The target is the PepSY domain-containing protein from Falseniella ignava.

Target sequence: MTSFAEKYQIMPVAKAIARFQKLYPEAKLTKIQLEYEGPFLKYDLEGMDASTKYTIDLNAQTGETLKSSDRPLKEKEVARRDSYALNINNLLPLEEITQTALDAVPVDHPIQWELDRKRERTYWKVEVVNQQGGELYEAKVDAQEGTLLEMKLKH

Starting nanobody, with residues numbered sequentially along the chain: QVQLQESGGGLEQAGDSLRLSCAASGLTDPVLAMGWFRQAPGKEREFVAYIFVLYGDTYYTNSVKGRFTISRDNAKNTVYLQMNSLKPEDTAVYYCARVVIKRSGGSPSLENYWGQGTQVTVSS

Co-folded model of the target and the binder:
Amino acid sequence: MTSFAEKYQIMPVAKAIARFQKLYPEAKLTKIQLEYEGPFLKYDLEGMDASTKYTIDLNAQTGETLKSSDRPLKEKEVARRDSYALNINNLLPLEEITQTALDAVPVDHPIQWELDRKRERTYWKVEVVNQQGGELYEAKVDAQEGTLLEMKLKH
Amino acid sequence: QVQLQESGGGLEQAGDSLRLSCAASGLTDPVLAMGWFRQAPGKEREFVAYIFVLYGDTYYTNSVKGRFTISRDNAKNTVYLQMNSLKPEDTAVYYCARVVIKRSGGSPSLENYWGQGTQVTVSS
């Protein structure tokens, strides 16, 4: 069985994270998203240090930087920046996360992965399109334990 | 504005071949998939074939597997349906389709665009 990474030739999430951390060593990641932008997959990473929000977009297949930007934190962001920080410790490979989401629906195509948190739980939201292309599902998969937390049809 | 234009329909004899094409213009959102549906008189529109842009995967309804082949030309934003070994039950209006992803606030949703259709008639 061909792995997700081999089939779609994307760099692992860990490499995207490492690249962000090399560019912005004082920033904590606050958004990690992989999404279909036609005709390619794109990583969208955001992070915050004490004063600044950083954003980079990467072509997930070539590694090319598509956009980069920064701006000062807003007052609410300064007050809340620790609460936005994602827990990126011990993340399971995205291939396992994706397979769990796909096992919950028949023959489907993932189009977006967003790392998110709620309370103390870190999870991936995976958007999946069914075979006929008419229905969009969202699966929530625990990012560190790999269990399916929720599956719902989006309207 | 989005425009999908089918061509290549016509009248054929059973056992013959026909190639449909569909060019698209005006699409500004990411295209996820391209495909073909058909509608015979008095029946609901049914799925025929689909190709997913990123993944390259193709899907066919059972009655056309082995006879029909979907393909695309990215440079021309065009999808094709090669229809071999035609049967009278293939008689229908064939519609091309595009599935696009719309995003609002980072949340994706799907939108379908349809062509006007091209008639395929297969006589015994």

Both the structures and the outcomes below are computational predictions; no binding has been measured.

## Variant 1: Pro30, Tyr55, Gly106 and Pro108

Problem: What happens when all three binding loops change at once, with Pro30Asn in CDR1, Tyr55Leu in CDR2, and Gly106Asn and Pro108Ile in CDR3?

Solution: This variant comes out behind the starting design in the prediction, so the start remains the incumbent. Pro30 packs against target Glu37, while Asn30 hydrogen-bonds to the backbone of target Gly38. Tyr55 packs on target Tyr8, His109 and Pro110 and hydrogen-bonds to the backbone of Pro110. Leu55 reaches only Lys7 and Tyr8. Gly106 loses its backbone hydrogen bond to target Gln112 on becoming Asn, although Ile108 keeps the contacts of Pro108 and adds target Ile111. Elsewhere, binder Ser107 loses its hydrogen bond to target Lys154. One likely contributor is that leucine has no hydroxyl to replace tyrosine's hydrogen bond, but the four swaps cannot be separated.

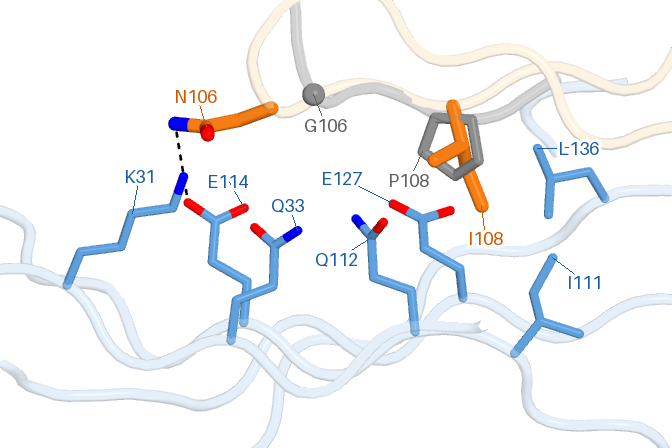
Pro108Ile and Gly106Asn in close-up, with old side chains gray, new ones orange, and target residues including Gln112, Glu127 and Leu136 blue. Dashes in these pictures mark polar contacts in a single prediction; the text follows the consensus of the predictions, so the two can differ.

## Variant 2: Tyr50 to isoleucine

Problem: Position 50 is in CDR2. Does it need an aromatic, hydroxyl-bearing side chain, or will a compact aliphatic one do? The swap is Tyr50Ile, alone.

Solution: Tyr50Ile comes out ahead in the prediction and becomes the incumbent. Tyr50 packs on target Gln132 and hydrogen-bonds to its backbone. Ile50 gives up that bond but packs on both Gln131 and Gln132. The gain is not free, since binder Pro108 and Leu110 both lose contact with target Leu136. A plausible reading is that aliphatic packing across the two glutamines is worth more here than the single hydrogen bond.

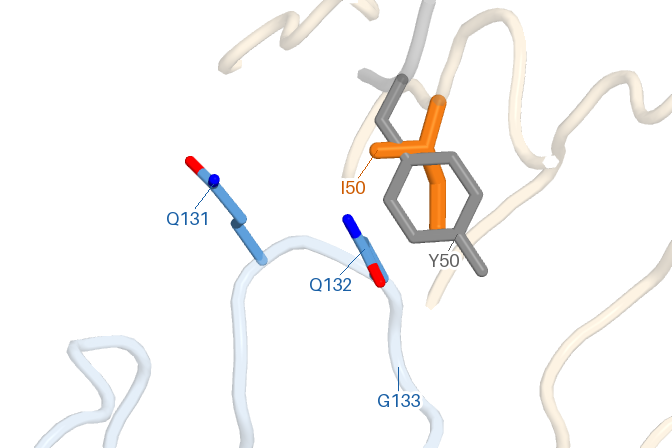
Tyr50Ile beside target residues Gln131, Gln132 and Gly133.

## Variant 3: Asp57, Tyr59, Gly106 and Pro108

Problem: Can two polar CDR2 residues become greasy while CDR3 gains polar bulk? The swaps are Asp57Leu, Tyr59Leu, Gly106His and Pro108Lys.

Solution: The variant falls far behind the incumbent, which stays in place. The model does not settle on a reliable arrangement for the complex, so the new side chains' contacts cannot be read. What is at stake is clear from the incumbent: Asp57 forms a salt bridge with target Lys7, Tyr59 packs on His109 and Gln131 and hydrogen-bonds to His109, Gly106 makes a backbone hydrogen bond to Gln112, and Pro108 packs on Gln112 and Glu127. Leucine at 57 cannot form a salt bridge, which probably hurts, but the blame cannot be divided among the four.

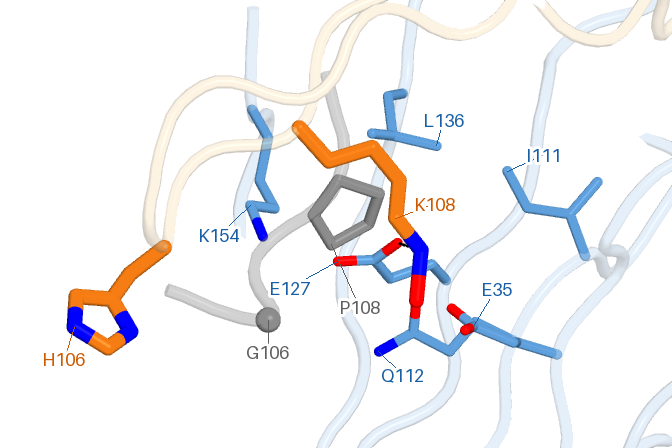
Pro108Lys and Gly106His near target residues Gln112, Glu127, Leu136 and Lys154.

## Variant 4: Ile50 to aspartate

Problem: Would a small, charged side chain at CDR2 position 50 serve better than the aliphatic one now there? The swap is Ile50Asp.

Solution: It comes out behind, and the incumbent keeps Ile50. Asp50 gains a hydrogen bond to the backbone of target Gln132, but the packing on Gln131 and Gln132 goes. Two neighbors also let go: binder Leu32 from target Ile111, and binder Val99 from target Gly133. As with the original tyrosine, a hydrogen bond to Gln132 does not seem to make up for the aliphatic contact.

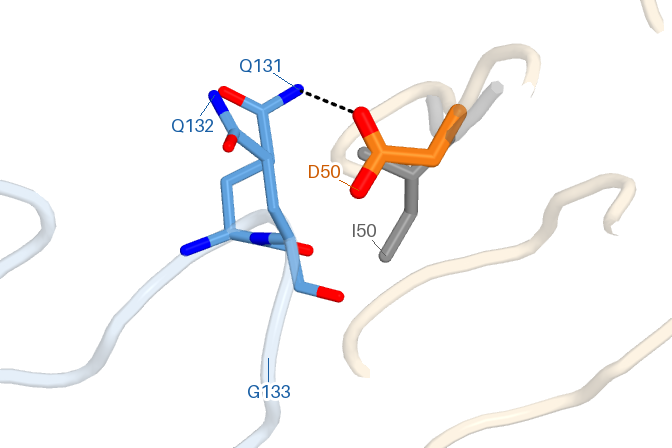
Ile50Asp beside target residues Gln131, Gln132 and Gly133.

## Variant 5: Tyr55 and Val99

Problem: Can CDR2 position 55 carry a long, positive side chain while CDR3 position 99 grows slightly? The swaps are Tyr55Arg and Val99Leu.

Solution: The pair lands far behind the incumbent, which is unchanged. The predicted complex is too uncertain to show where Arg55 and Leu99 would go. In the incumbent, Tyr55 packs on target Lys7 and Tyr8, and Val99 packs on Gly133. Arginine would bring positive charge close to the positive Lys7, a likely source of repulsion. Val99Leu may also contribute, as neither swap is tested alone.

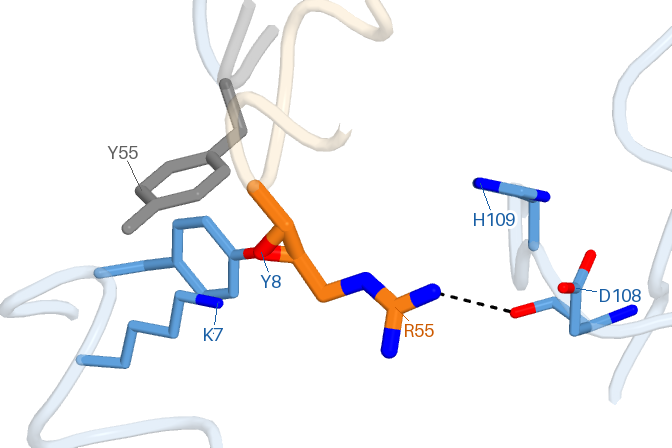
Tyr55Arg near target residues Lys7, Tyr8, Asp108 and His109.

## Variant 6: Arg103 and Pro108

Problem: What if a CDR3 charge is reversed and a nearby proline becomes aromatic? The swaps are Arg103Asp and Pro108Tyr.

Solution: Far behind again, and the incumbent stands. No trustworthy placement emerges for the new residues. Arg103 is among the incumbent's busiest residues: it packs on and forms a salt bridge with target Glu35, and its side chain hydrogen-bonds to the backbone of Tyr36 and to Gln112. Pro108 packs on Gln112 and Glu127. Aspartate would set negative charge against Glu35 where there had been attraction, which probably accounts for some of the drop. How much belongs to Pro108Tyr is unknown.

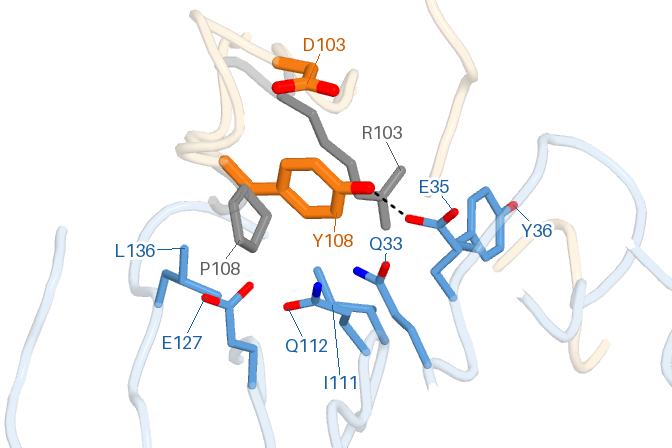
Arg103Asp and Pro108Tyr near target residues Glu35, Tyr36, Gln112 and Glu127.

## Variant 7: Leu54 and Tyr55

Problem: Do neighboring CDR2 positions 54 and 55 tolerate a charge and the loss of a hydroxyl? The swaps are Leu54Arg and Tyr55Phe.

Solution: The prediction puts this variant far behind, with the incumbent retained. The new contacts cannot be read from so uncertain a model. Leu54 normally nestles among target Tyr8, Tyr36, Phe40 and Leu41, while Tyr55 packs on Lys7 and Tyr8. Placing a charged arginine in that largely hydrophobic patch is the likelier problem, though the paired design leaves room for an effect from Tyr55Phe.

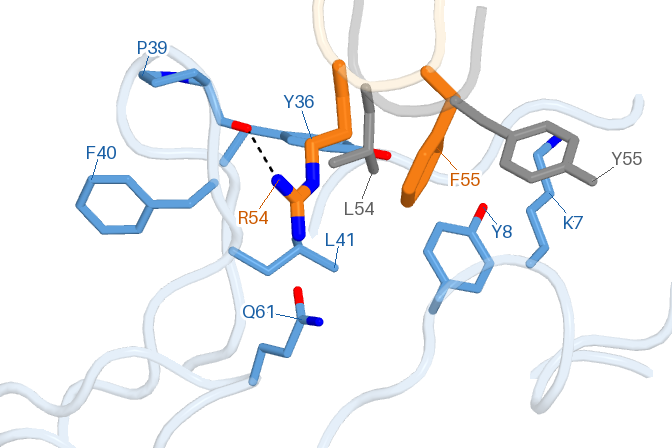
Leu54Arg and Tyr55Phe near target residues Tyr8, Tyr36, Phe40 and Leu41.

## Variant 8: Val53 to isoleucine

Problem: Does one extra carbon at CDR2 position 53 improve the fit? The swap is Val53Ile.

Solution: The two designs come out about level, so the incumbent keeps Val53. Both side chains pack on target Pro39, and no other contact is seen to change. The added carbon apparently finds nothing new to touch, consistent with the flat result.

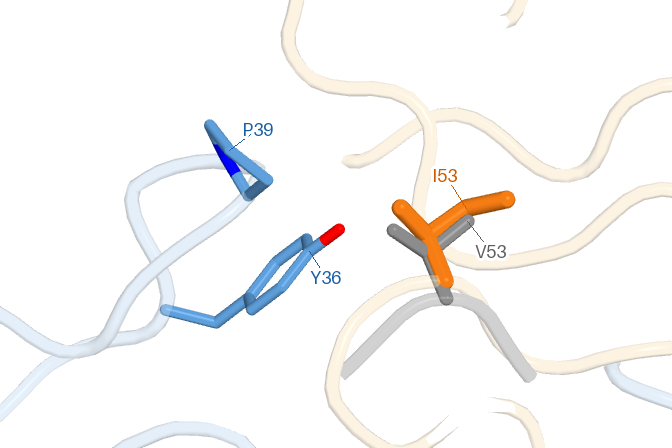
Val53Ile beside target residues Tyr36 and Pro39.

## Variant 9: Ile50 and Asn112

Problem: Is the exact aliphatic shape at CDR2 position 50 important, and can Asn112, late in CDR3, become hydrophobic? The swaps are Ile50Leu and Asn112Ile.

Solution: Together they come out ahead, and this variant becomes the incumbent. Leu50 packs on target Gln132 but no longer on Gln131. Residue 112 stays at the margin, with Asn112 just grazing Gly133 and Ile112 just grazing Gly133 and Gly134. Binder Leu110 picks up packing on target Leu136. These modest shifts do not clearly explain the gain, nor do they show which swap brings it.

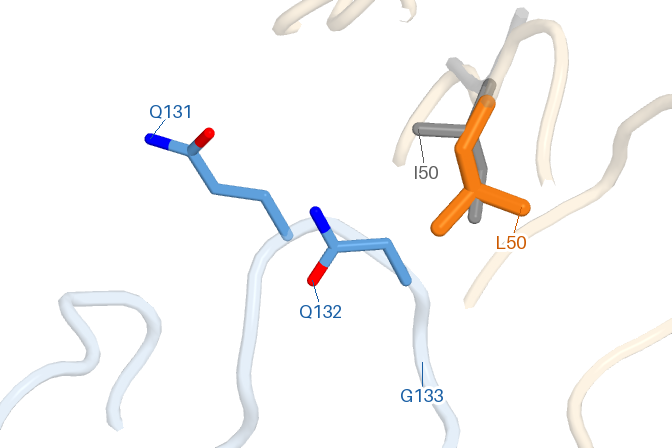
Ile50Leu beside target residues Gln131, Gln132 and Gly133.

## Variant 10: Phe52 to tryptophan

Problem: Can a larger aromatic ring at CDR2 position 52 do more than phenylalanine? The swap is Phe52Trp.

Solution: It finishes about level with the incumbent, which is kept. Phe52 packs on target His109 and Gln131. Trp52 holds both, adds Val129, and hydrogen-bonds to the backbone of Gln131. Binder Leu110 also gains contact with target Glu135, but binder Val53 loses Pro39. That loss may offset part of the gain; the contacts alone do not settle it.

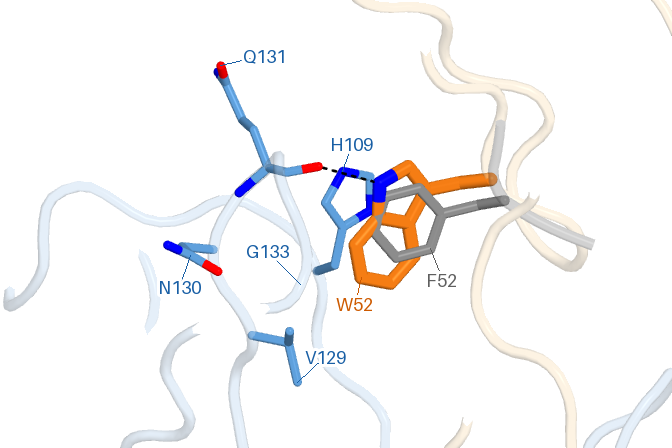
Phe52Trp near target residues His109, Val129 and Gln131.

## Variant 11: Tyr59 to isoleucine

Problem: Does CDR2 position 59 need its aromatic ring? The swap is Tyr59Ile, alone.

Solution: This single change drops the design far behind, and the incumbent stays. Tyr59 packs on target His109 and Gln131; Ile59 holds only Gln131. Nearby, binder Phe52 loses Gln131 and binder Tyr55 loses a hydrogen bond to target Gln61. New CDR3 contacts, Pro108 with Leu136 and Leu110 with Glu135, do not rescue it. The likely reason is the loss of the aromatic ring that packs against His109.

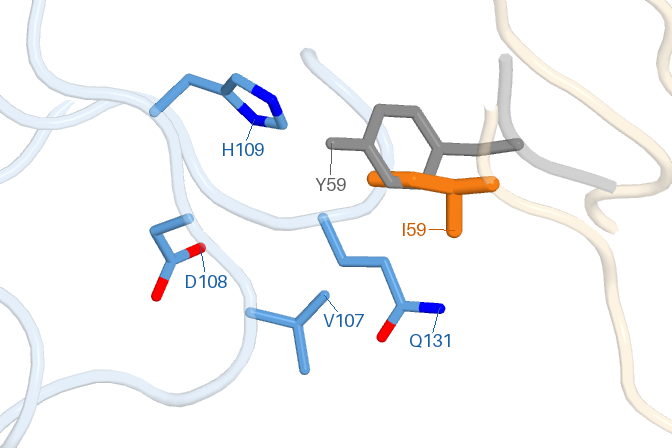
Tyr59Ile near target residues His109 and Gln131.

## Variant 12: Leu110 to phenylalanine

Problem: Is there room for an aromatic ring at CDR3 position 110? The swap is Leu110Phe.

Solution: The variant comes out far behind, leaving the incumbent as it was. Leu110 packs on target Val129, Gly134 and Leu136. Phe110 keeps Val129 and gains Ile111 but loses the other two. Binder Leu32 lets go of Ile111, and Leu50 of Gln132. Tyr55 trades its hydrogen bond to the backbone of Tyr8 for one to the backbone of Pro110. The bulkier ring probably fits poorly and disturbs its surroundings.

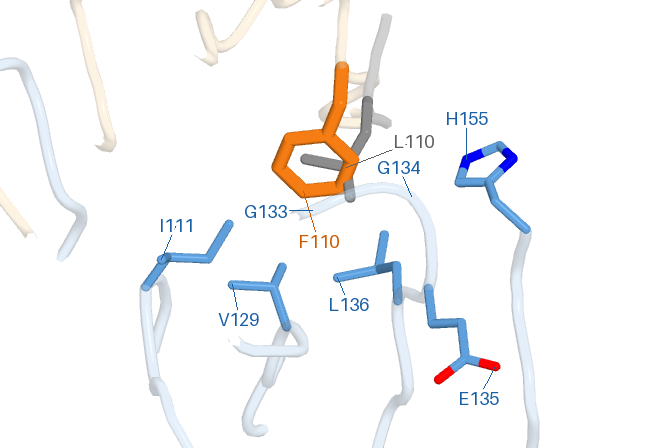
Leu110Phe near target residues Ile111, Val129, Gly134 and Leu136.

## Variant 13: Leu32 and Leu50

Problem: Can CDR1 position 32 shrink while CDR2 position 50 returns to tyrosine? The swaps are Leu32Ala and Leu50Tyr.

Solution: Far behind, so the incumbent holds. The modelled complex is not dependable enough to assign contacts to either new residue. In the incumbent, Leu32 packs on target Tyr36, Ile111 and Val129, and Leu50 on Gln132. Alanine is too small to fill leucine's space, a probable cost, but the return of Tyr50 may matter too.

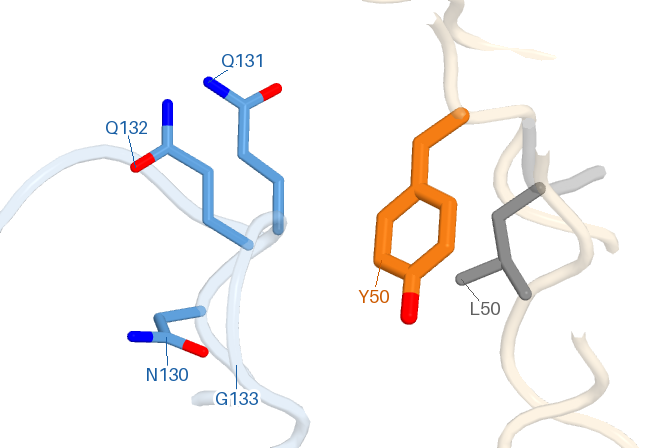
Leu50Tyr near target residues Gln131, Gln132 and Gly133.

## Variant 14: Leu50, Phe52, Thr58 and Leu110

Problem: Can CDR2 be retuned while a hydrophobic CDR3 residue turns polar? The swaps are Leu50Ile, Phe52Trp, Thr58Lys and Leu110Thr.

Solution: The combination comes out ahead and becomes the incumbent. Ile50 packs on target Gln132, as Leu50 did. Trp52 again adds Val129 and a hydrogen bond to the backbone of Gln131. Position 58 makes no steady target contact before or after. Thr110 gives up Leu110's packing on Val129, Gly134 and Leu136, but its side chain hydrogen-bonds to the backbone of Gly133 and to His155, and its own backbone also bonds to His155. Binder Leu32 loses Val129. The new polar contacts may well help, though no swap can claim the gain alone.

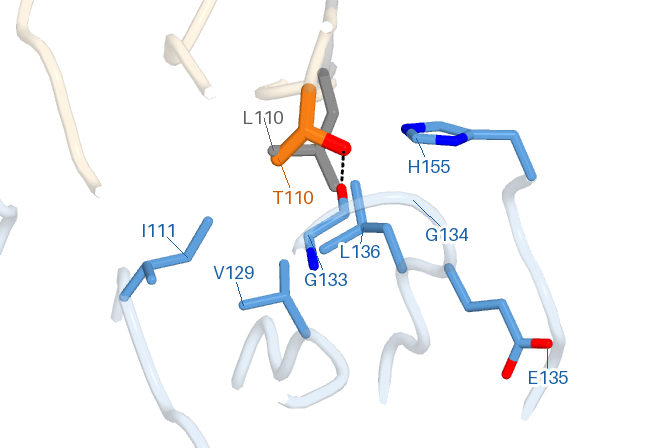
Leu110Thr near target residues Val129, Gly133, Gly134, Leu136 and His155.

## Variant 15: Pro30, Tyr55, Pro108 and Ile112

Problem: Does the interface accept changes at both ends, with Pro30Tyr in CDR1, Tyr55Phe in CDR2, and Pro108Asp and Ile112Val in CDR3?

Solution: It comes out far behind, and the incumbent remains. Pro30's packing on target Tyr36 and Glu37 shrinks to a graze of Gly38. Phe55 keeps Tyr8 but loses Lys7 and the hydrogen bond to Tyr8's backbone. Asp108 still packs on Glu127 but loses Gln112 and its backbone hydrogen bond to Lys154. Residue 112 goes from slight contact to none. Binder Gly106 and Ser107 also lose their hydrogen bonds to Gln112 and Lys154. Asp108 puts like charges together at Glu127, a likely penalty, though it shares the result with three other swaps.

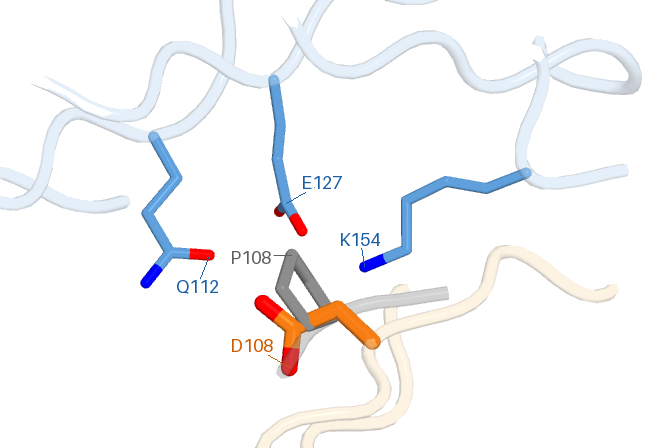
Pro108Asp near target residues Gln112, Glu127 and Lys154.

## The final design

The best design is variant 14, predicted to be far ahead of the start. It carries Tyr50Ile, Phe52Trp, Thr58Lys, Leu110Thr and Asn112Ile.

Final nanobody sequence: QVQLQESGGGLEQAGDSLRLSCAASGLTDPVLAMGWFRQAPGKEREFVAIIWVLYGDKYYTNSVKGRFTISRDNAKNTVYLQMNSLKPEDTAVYYCARVVIKRSGGSPSTEIYWGQGTQVTVSS

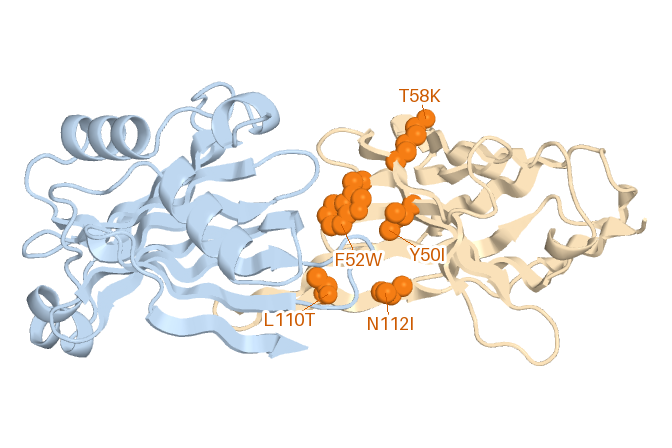
The whole final complex, with the target pale blue, the nanobody pale orange, and the side chains that differ from the start shown as orange spheres.

## What this target wants from a binder

The predictions favor a hydrophobic core flanked by well-placed polar contacts. Leu54 sits among target Tyr8, Tyr36, Phe40 and Leu41, and Leu32 covers Tyr36 and Ile111. Both positions appear to want a sizeable aliphatic side chain, although arginine at 54 and alanine at 32 were only tried alongside other swaps.

At position 50, against Gln132, isoleucine is favored over tyrosine or aspartate; leucine also works in combination. Position 52 suits an aromatic, with phenylalanine and tryptophan about equal when compared directly. Position 53 accepts valine or isoleucine equally. Tyr59 is the clearest aromatic requirement, since isoleucine alone is far worse. Keeping Tyr55 also looks wise: leucine, arginine and phenylalanine all appear in losing variants, but never alone.

Charge should complement the target: Asp57 faces Lys7, and Arg103 faces Glu35. Avoid negative charge near Glu35 or Glu127, and extra positive charge near Lys7. The evidence on charge comes from combined swaps, so it is suggestive.

In CDR3, Gly106 and Pro108 are best left alone, as every variant changing them falls behind, always in company. Position 110 accepts leucine, or threonine within the winning combination, but phenylalanine alone is strongly disfavored. Positions 58 and 112 have little or no direct contact with the target, so their swaps offer no clear lesson.